Biochemist: A tyrosine sits beside a second tyrosine in a loop of our target, a DUF4352 domain-containing protein from Amycolatopsis. The binder is a nanobody, numbered sequentially rather than by an antibody scheme.

The target is: MARQSVDTQQVTLTGTDAGGTSPTAEGDIVDTGGTVFLLVSNTGASPATVTVQSQATYYGLDVEDLAVSVPAGATRAIGPLITEPFGFPASDANYKRAFVDYTGTVADLKRSVLSLT

The starting nanobody is: QVQLQESGGGLVQAGGSLRLSCAASGTTLSRYLTGWYRQAPGKERELVAGILWFGSRFYADSVKGRFTISRDNAKNTVYLQMNSLKPEDTAVYYCAVQPNPGDDHGGPPLYWGQGTQVTVSS

Predicted starting complex, target first:
């Protein structure tokens, strides 16, 4: 099973259904941008980790992936998913998109990708 | 006026630990990339760790797994926790404030601290 490309939903004045869907163990491909964020809820009994892969090298050094804990019963908004450290370069088929990985019980997670514009 | 004050250096036996602090005044560290550099006698100053404005971190290969950079925004202070120290880690350690890489992929440091000596005896 391959990574899932997750559409970015716009946040609107009439409200956006941000309930989300469960990711898979293969993870996601998501848009990046200064107004883009990931919303993750965990209805399970154990914490989960959301990892946004970094594609950046600064001063010859690789930037760590962003790892965020989502405790049992919690919801986390993670962002902005800025293109520079997280998005793939123009030489990649995934240009300006990021890889997101999930560990823990993925069936207990729901996620949405949202943008304010 | 921006000032960066390092502290926490000293003499330690190999295998020991030290925690360096860099307290800032005149600027807000969470607006910038903050880095720890070191300079051993006769060597060029090298970047060993950095923390970006949104909290992501990077490390030189020579210190990965042993050093941890962190930031306390309420105290406007950046730390370098140095574990499993080796004689090769002996150097003057400097903190530096640098432009965020998102604008220009970074840039040279804007401000430097005075440095704190770390000496690791074998």
């Amino acid at each position: 099973m391959a990574r899932q490309s997750v559409d970015t939903q716009q946040v609107t004045l009439t409200g956006t259904d941000a309930g989300g869907t469960s990711p898979t163990a293969e993870g996601d491909i998501v848009d990046t941008g200064g107004t883009v964020f990931l919303l993750v809820s965990n209805t399970g009994a154990s914490p989960a980790t959301v990892t946004v892969q970094s594609q950046a090298t600064y001063y010859g050094l690789d930037v760590e992936d962003l790892a965020v804990s989502v405790p049992a019963g919690a919801t986390r908004a993670i962002g902005p998913l800025i293109t520079e450290p997280f998005g793939f370069p123009a030489s990649d088929a995934n240009y300006k998109r990021a890889f997101v990985d999930y560990t823990g019980t993925v069936a207990d997670l729901k996620r949405s990708v949202l943008s304010l514009t | 006026q921006v000032q960066l004050q390092e502290s926490g250096g000293g003499l330690v036996q190999a295998g020991g630990s030290l925690r360096l602090s860099c307290a800032a005044s005149g600027t807000t560290l969470s607006r910038y990339l903050t880095g720890w550099y070191r300079q051993a006698p006769g060597k060029e100053r090298e970047l060993v760790a950095g923390i970006l404005w949104f909290g992501s971190r990077f490390y030189a290969d020579s210190v990965k797994g042993r050093f941890t950079i962190s930031r306390d925004n309420a105290k406007n202070t950046v730390y370098l926790q140095m574990n499993s120290l080796k004689p090769e880690d002996t150097a003057v350690y400097y903190c530096a404030v640098q432009p965020n890489p998102g604008d220009d992929h970074g840039g040279p440091p804007l401000y430097w601290g005075q440095g704190t000596q770390v000496t690791v005896s074998s």

Structural biologist: All structures and outcomes here are computed, not measured. Each round edits the parent, meaning the best nanobody so far.

Biochemist: Does F58R leave binding intact?

Structural biologist: No, it is predicted to impair binding. In CDR2, F58 rests against target Y58, L61 and V63. With arginine, no reliable pose emerges, perhaps because charge suits that nonpolar patch poorly.

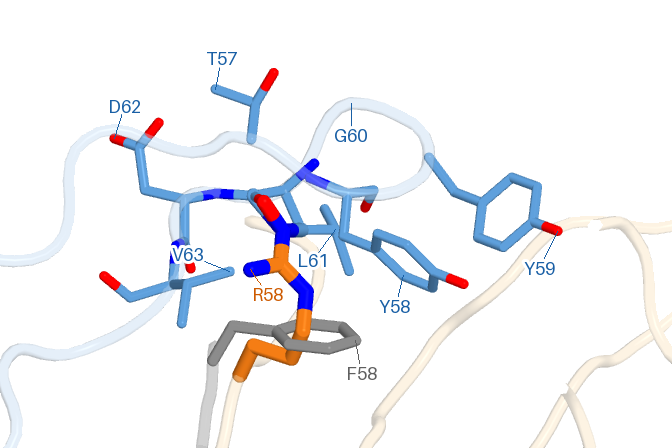
F58R near target Y58, L61 and V63, with the old side chain gray, the new orange and target residues blue. Here and below, any dashes link polar atoms that lie close in one sampled model; the discussion ignores those that don't recur across predictions.

Biochemist: Is binding worse or better with L33K?

Structural biologist: Worse, by prediction. L33 in CDR1 has no consistent target contact, and the lysine variant cannot be placed confidently, so contacts don't explain the loss.

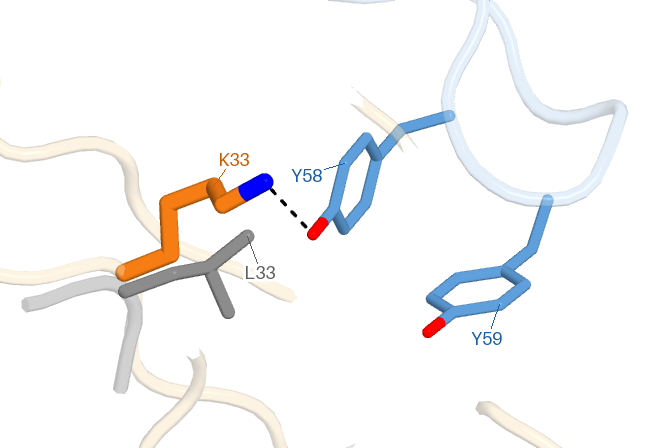
L33K beside target Y58 and Y59.

Biochemist: Does Q98I do anything to binding at all?

Structural biologist: Not really, it computes as neutral. This CDR3 position trades a hydrogen bond to target Y59 for packing against it, which may compensate. The parent keeps glutamine.

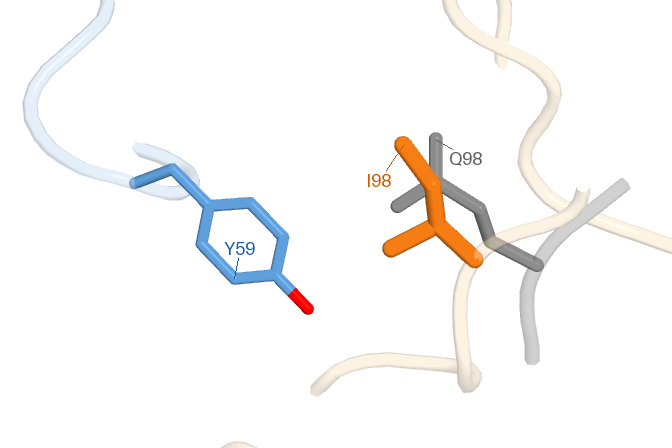
Q98I beside target Y59.

Biochemist: Does F54N/S56Y/P101I leave binding intact?

Structural biologist: No, modelled binding suffers. In CDR2, F54 lies against target I82, P85 and F86, while S56 only grazes the surface. P101 in CDR3 meets target Y58. The variant's pose is uncertain, and no single edit can be blamed.

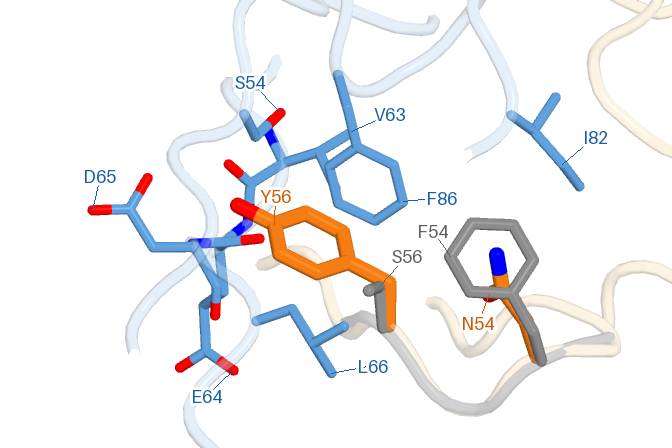
S56Y and F54N overlaid on the parent's pose, near target V63, L66, I82 and F86.

Biochemist: Is R57K/F58N/Q98D worse or better?

Structural biologist: Worse, the prediction says. The parent's R57, in CDR2, holds target E64 through a backbone hydrogen bond and a salt bridge, and its F58 and Q98 engage the tyrosine loop. Changing them together leaves no dependable pose to interpret.

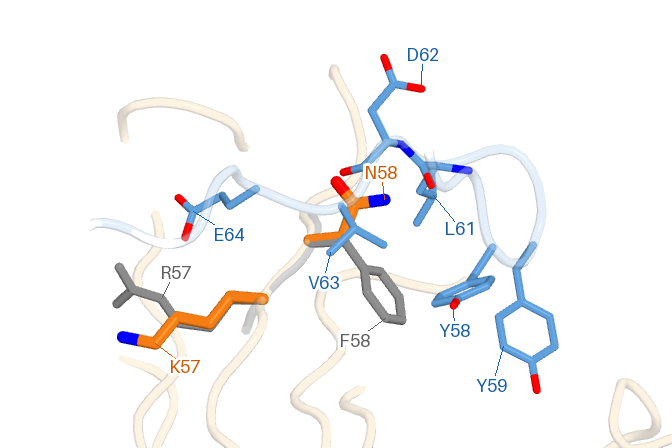
F58N and R57K overlaid on the parent's pose, near target Y58, L61, V63 and E64.

Biochemist: Does H105R do anything?

Structural biologist: Not really, predicted binding is similar. H105 in CDR3 brushes target E84, and arginine merely skims target T57 and Y58. The position looks peripheral, and histidine stays.

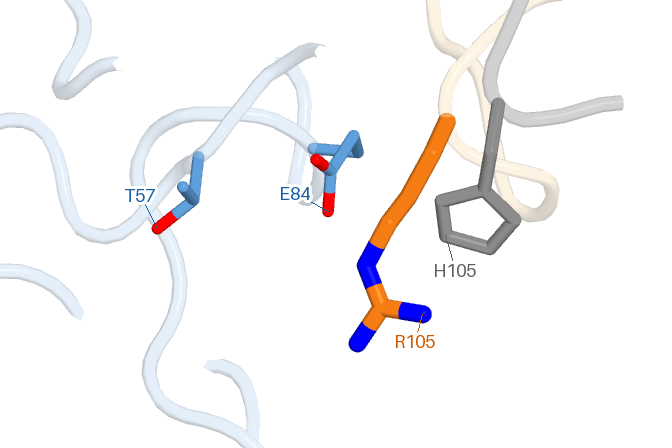
H105R with target T57 and E84.

Biochemist: Does binding survive G107Q?

Structural biologist: Yes, essentially untouched in the model. Either residue bonds to target Y59 through the CDR3 backbone. Binder S56 gains a hydrogen bond while L47 and F54 lose some packing. The edit isn't kept.

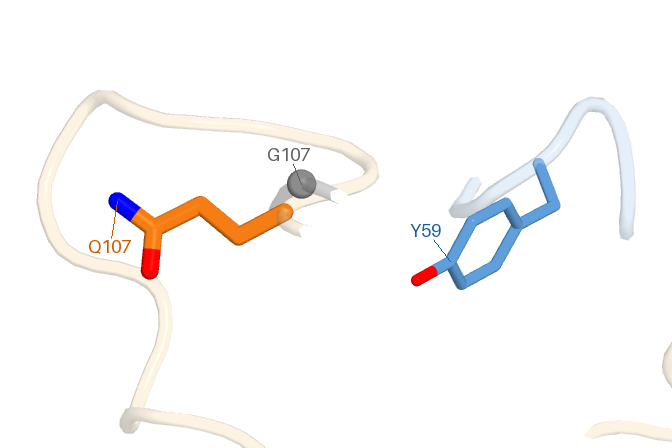
G107Q beside target Y59.

Biochemist: Is binding worse or better with S56L?

Structural biologist: Better, as computed, so this becomes the parent. Serine hardly reaches target V63, E64, L66 and F86, whereas leucine settles against them all. Binder R57 gains another hydrogen bond to target E64, though binder F54 loses target F86. Covering this largely hydrophobic patch probably explains the gain.

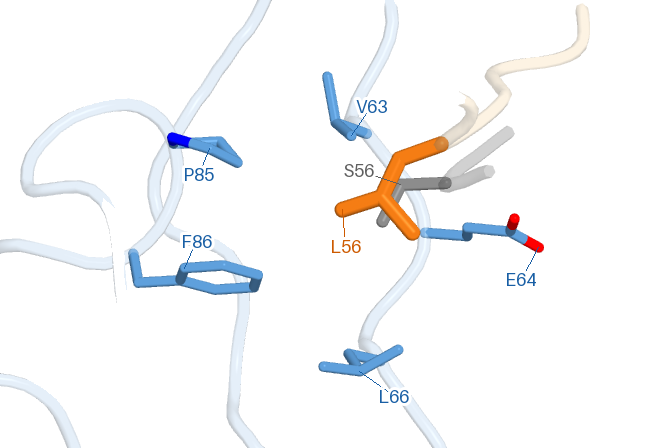
S56L among target V63, E64, L66 and F86.

Biochemist: Does F58W affect binding at all?

Structural biologist: Yes, it is predicted to weaken it greatly. Phenylalanine's fit against target Y58, L61 and V63 gives way to an uncertain pose. Tryptophan is also aromatic, so its bulk or shape may be the problem.

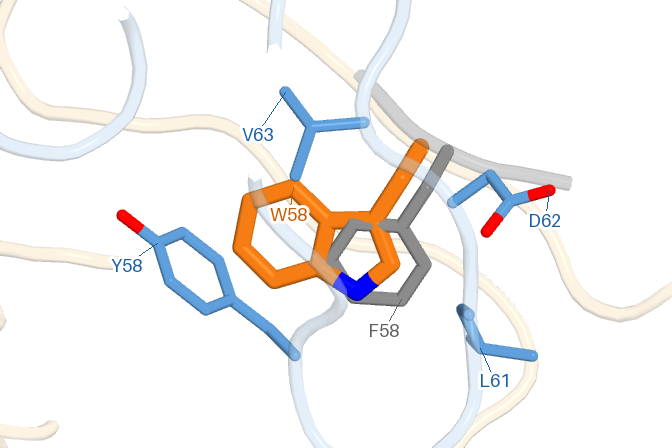
F58W near target Y58, L61 and V63.

Biochemist: Does F54A/P101V/G107A leave binding intact?

Structural biologist: Yes, modelled binding is about the same, and the parent stands. A54 gives up target I82 and P85, V101 scarcely reaches target Y58, and A107 retains the backbone bond to target Y59. Binder L52 picks up target P85, possibly offsetting the losses.

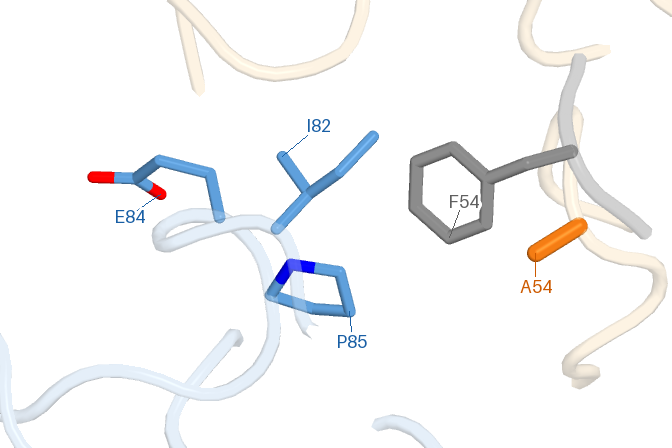
F54A near target I82, E84 and P85.

Biochemist: Is L52W worse or better?

Structural biologist: Worse, by prediction. Both side chains at this CDR2 position contact target Y58 and V63. Some packing is gained elsewhere, but binder D61 ends up near target D62, and those negative charges may repel.

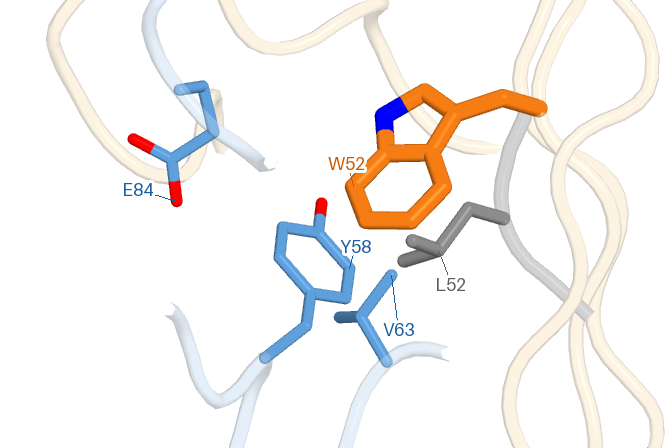
L52W near target Y58, V63 and E84.

Biochemist: Does Q98D alone do anything?

Structural biologist: Yes, it strengthens predicted binding and joins S56L in the parent. Both residues hydrogen-bond to target Y59, so the contacts alone don't explain it. A carboxylate may accept the tyrosine's hydroxyl hydrogen more strongly. The earlier losing combination included this same edit.

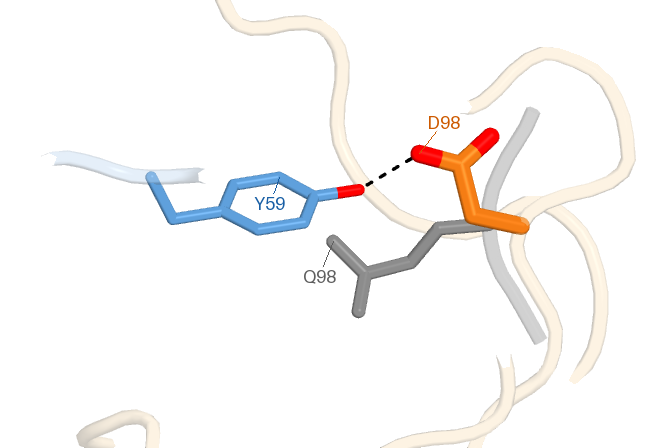
Q98D beside target Y59.

Biochemist: Does L33W/L56M/G107S leave binding intact?

Structural biologist: No, computed binding declines. In this parent L33 touches target Y59, and W33 adds target Y58. S107 makes a backbone bond to target Y59, which glycine here only grazes. M56 gains target D65 and P85 but loses E64, and binder R57 loses packing and a hydrogen bond there too. That loosening may outweigh the additions, though the edits aren't separated.

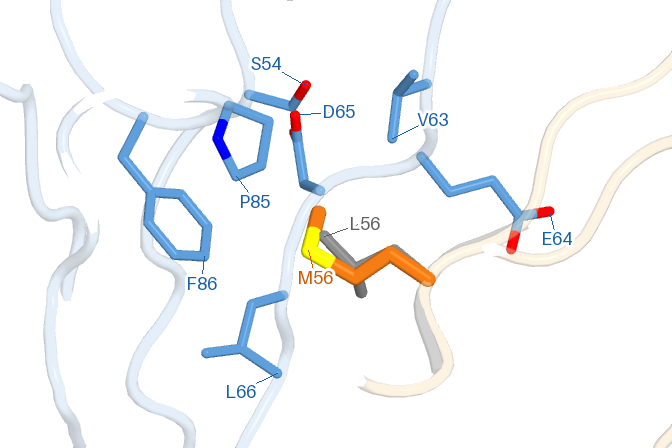
L56M among target V63, E64, D65, L66, P85 and F86.

Biochemist: Is binding worse or better with F58A?

Structural biologist: Worse, in the model. Alanine retains target L61 and V63 but no longer reaches target Y58. Losing that aromatic contact plausibly costs more than binder P109 gains by meeting target Y59.

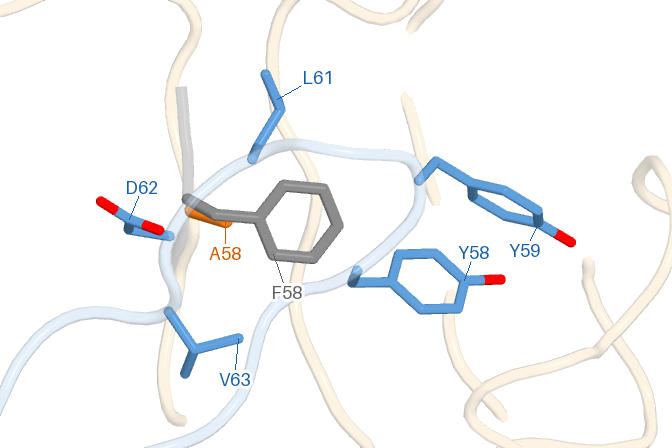
F58A near target Y58, L61 and V63.

Biochemist: Does L33N/R57K/F58A do anything to binding?

Structural biologist: Yes, predicted binding strengthens, and all three edits enter the parent. A58 again loses target Y58, but N33 meets that ring where leucine met target Y59, and binder L47 reaches it too. K57 keeps only the backbone pairing with target E64, without the salt bridge. Binder W53 and F54 gain target E84, while F54 loses target I82 and L56 loses target E64.

Since F58A alone is unfavorable, its effect seems to depend on its partners, perhaps because target Y58 is now covered another way. Neither partner can be credited separately.

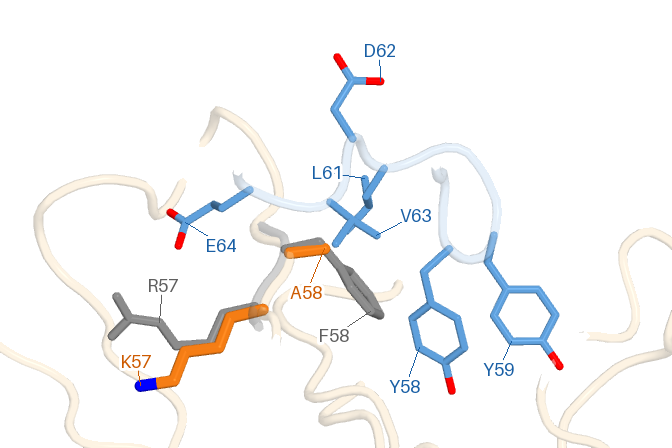
F58A and R57K near target Y58, L61, V63 and E64.

Biochemist: Does binding survive G35Y/D98L/G106Y?

Structural biologist: No, it is predicted to be far worse. G35 in CDR1 skims target Y58, whereas Y35 finds no stable contact, and L98 loses the hydrogen bond to target Y59. In CDR3, Y106 engages target Y58, Y59 and E84, where glycine hardly touched. But binder N33 and L47 leave target Y58, and W53 loses its bond to target E84. Binder D61 nears the like-charged target D62, although binder K64 forms a salt bridge there. The added bulk may shift the whole interface.

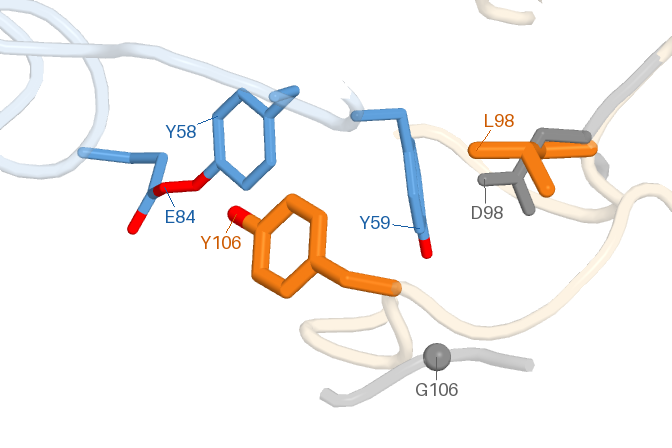
G106Y and D98L near target Y58, Y59 and E84, with the parent overlaid on the new pose.

Biochemist: Is binding worse or better with F54Y?

Structural biologist: Better, as predicted, and the edit is kept. Both rings lie against target E84 and P85. A hydroxyl might suit the glutamate's polar surroundings, but no new contact accounts for the gain.

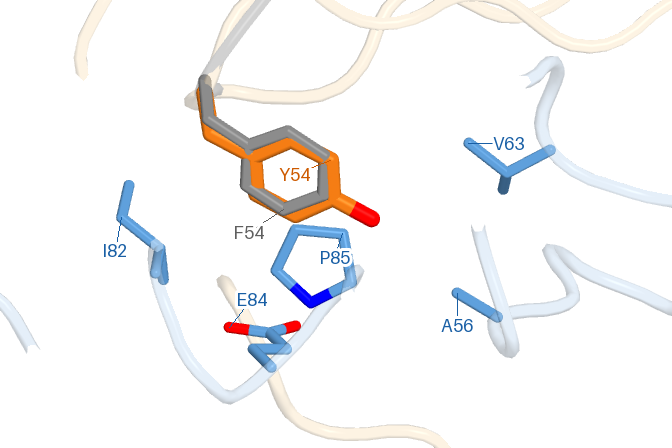
F54Y near target I82, E84 and P85.

Biochemist: Which design comes out best overall?

Structural biologist: L33N/F54Y/S56L/R57K/F58A/Q98D, which has a confidently modelled interface and is predicted to be far better than the start.

Its sequence is: QVQLQESGGGLVQAGGSLRLSCAASGTTLSRYNTGWYRQAPGKERELVAGILWYGLKAYADSVKGRFTISRDNAKNTVYLQMNSLKPEDTAVYYCAVDPNPGDDHGGPPLYWGQGTQVTVSS

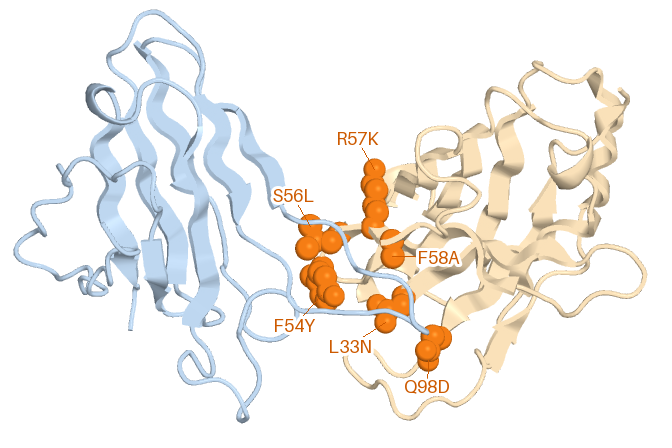
The final complex, with the target pale blue, the binder pale orange and side chains that differ from the start as orange spheres.

Biochemist: So what does this target want from a binder?

Structural biologist: The predictions favor surrounding its paired tyrosines. Binder N33, L47 and L52 cover target Y58. Target Y59 takes packing from binder L47 and P109, and hydrogen bonds from the G107 backbone and position 98, preferably aspartate.

Along CDR2, they favor leucine at 56 against target V63, L66 and F86, backbone pairing between 57 and target E64, and aromatic W53 and Y54 by target I82, E84 and P85. Position 58 suits a nonpolar side chain: phenylalanine, or alanine when accompanied by L33N/R57K.

They argue against arginine or tryptophan at 58, lysine at 33 and tryptophan at 52. More tentatively, they also disfavor poses that bring binder D61 close to target D62.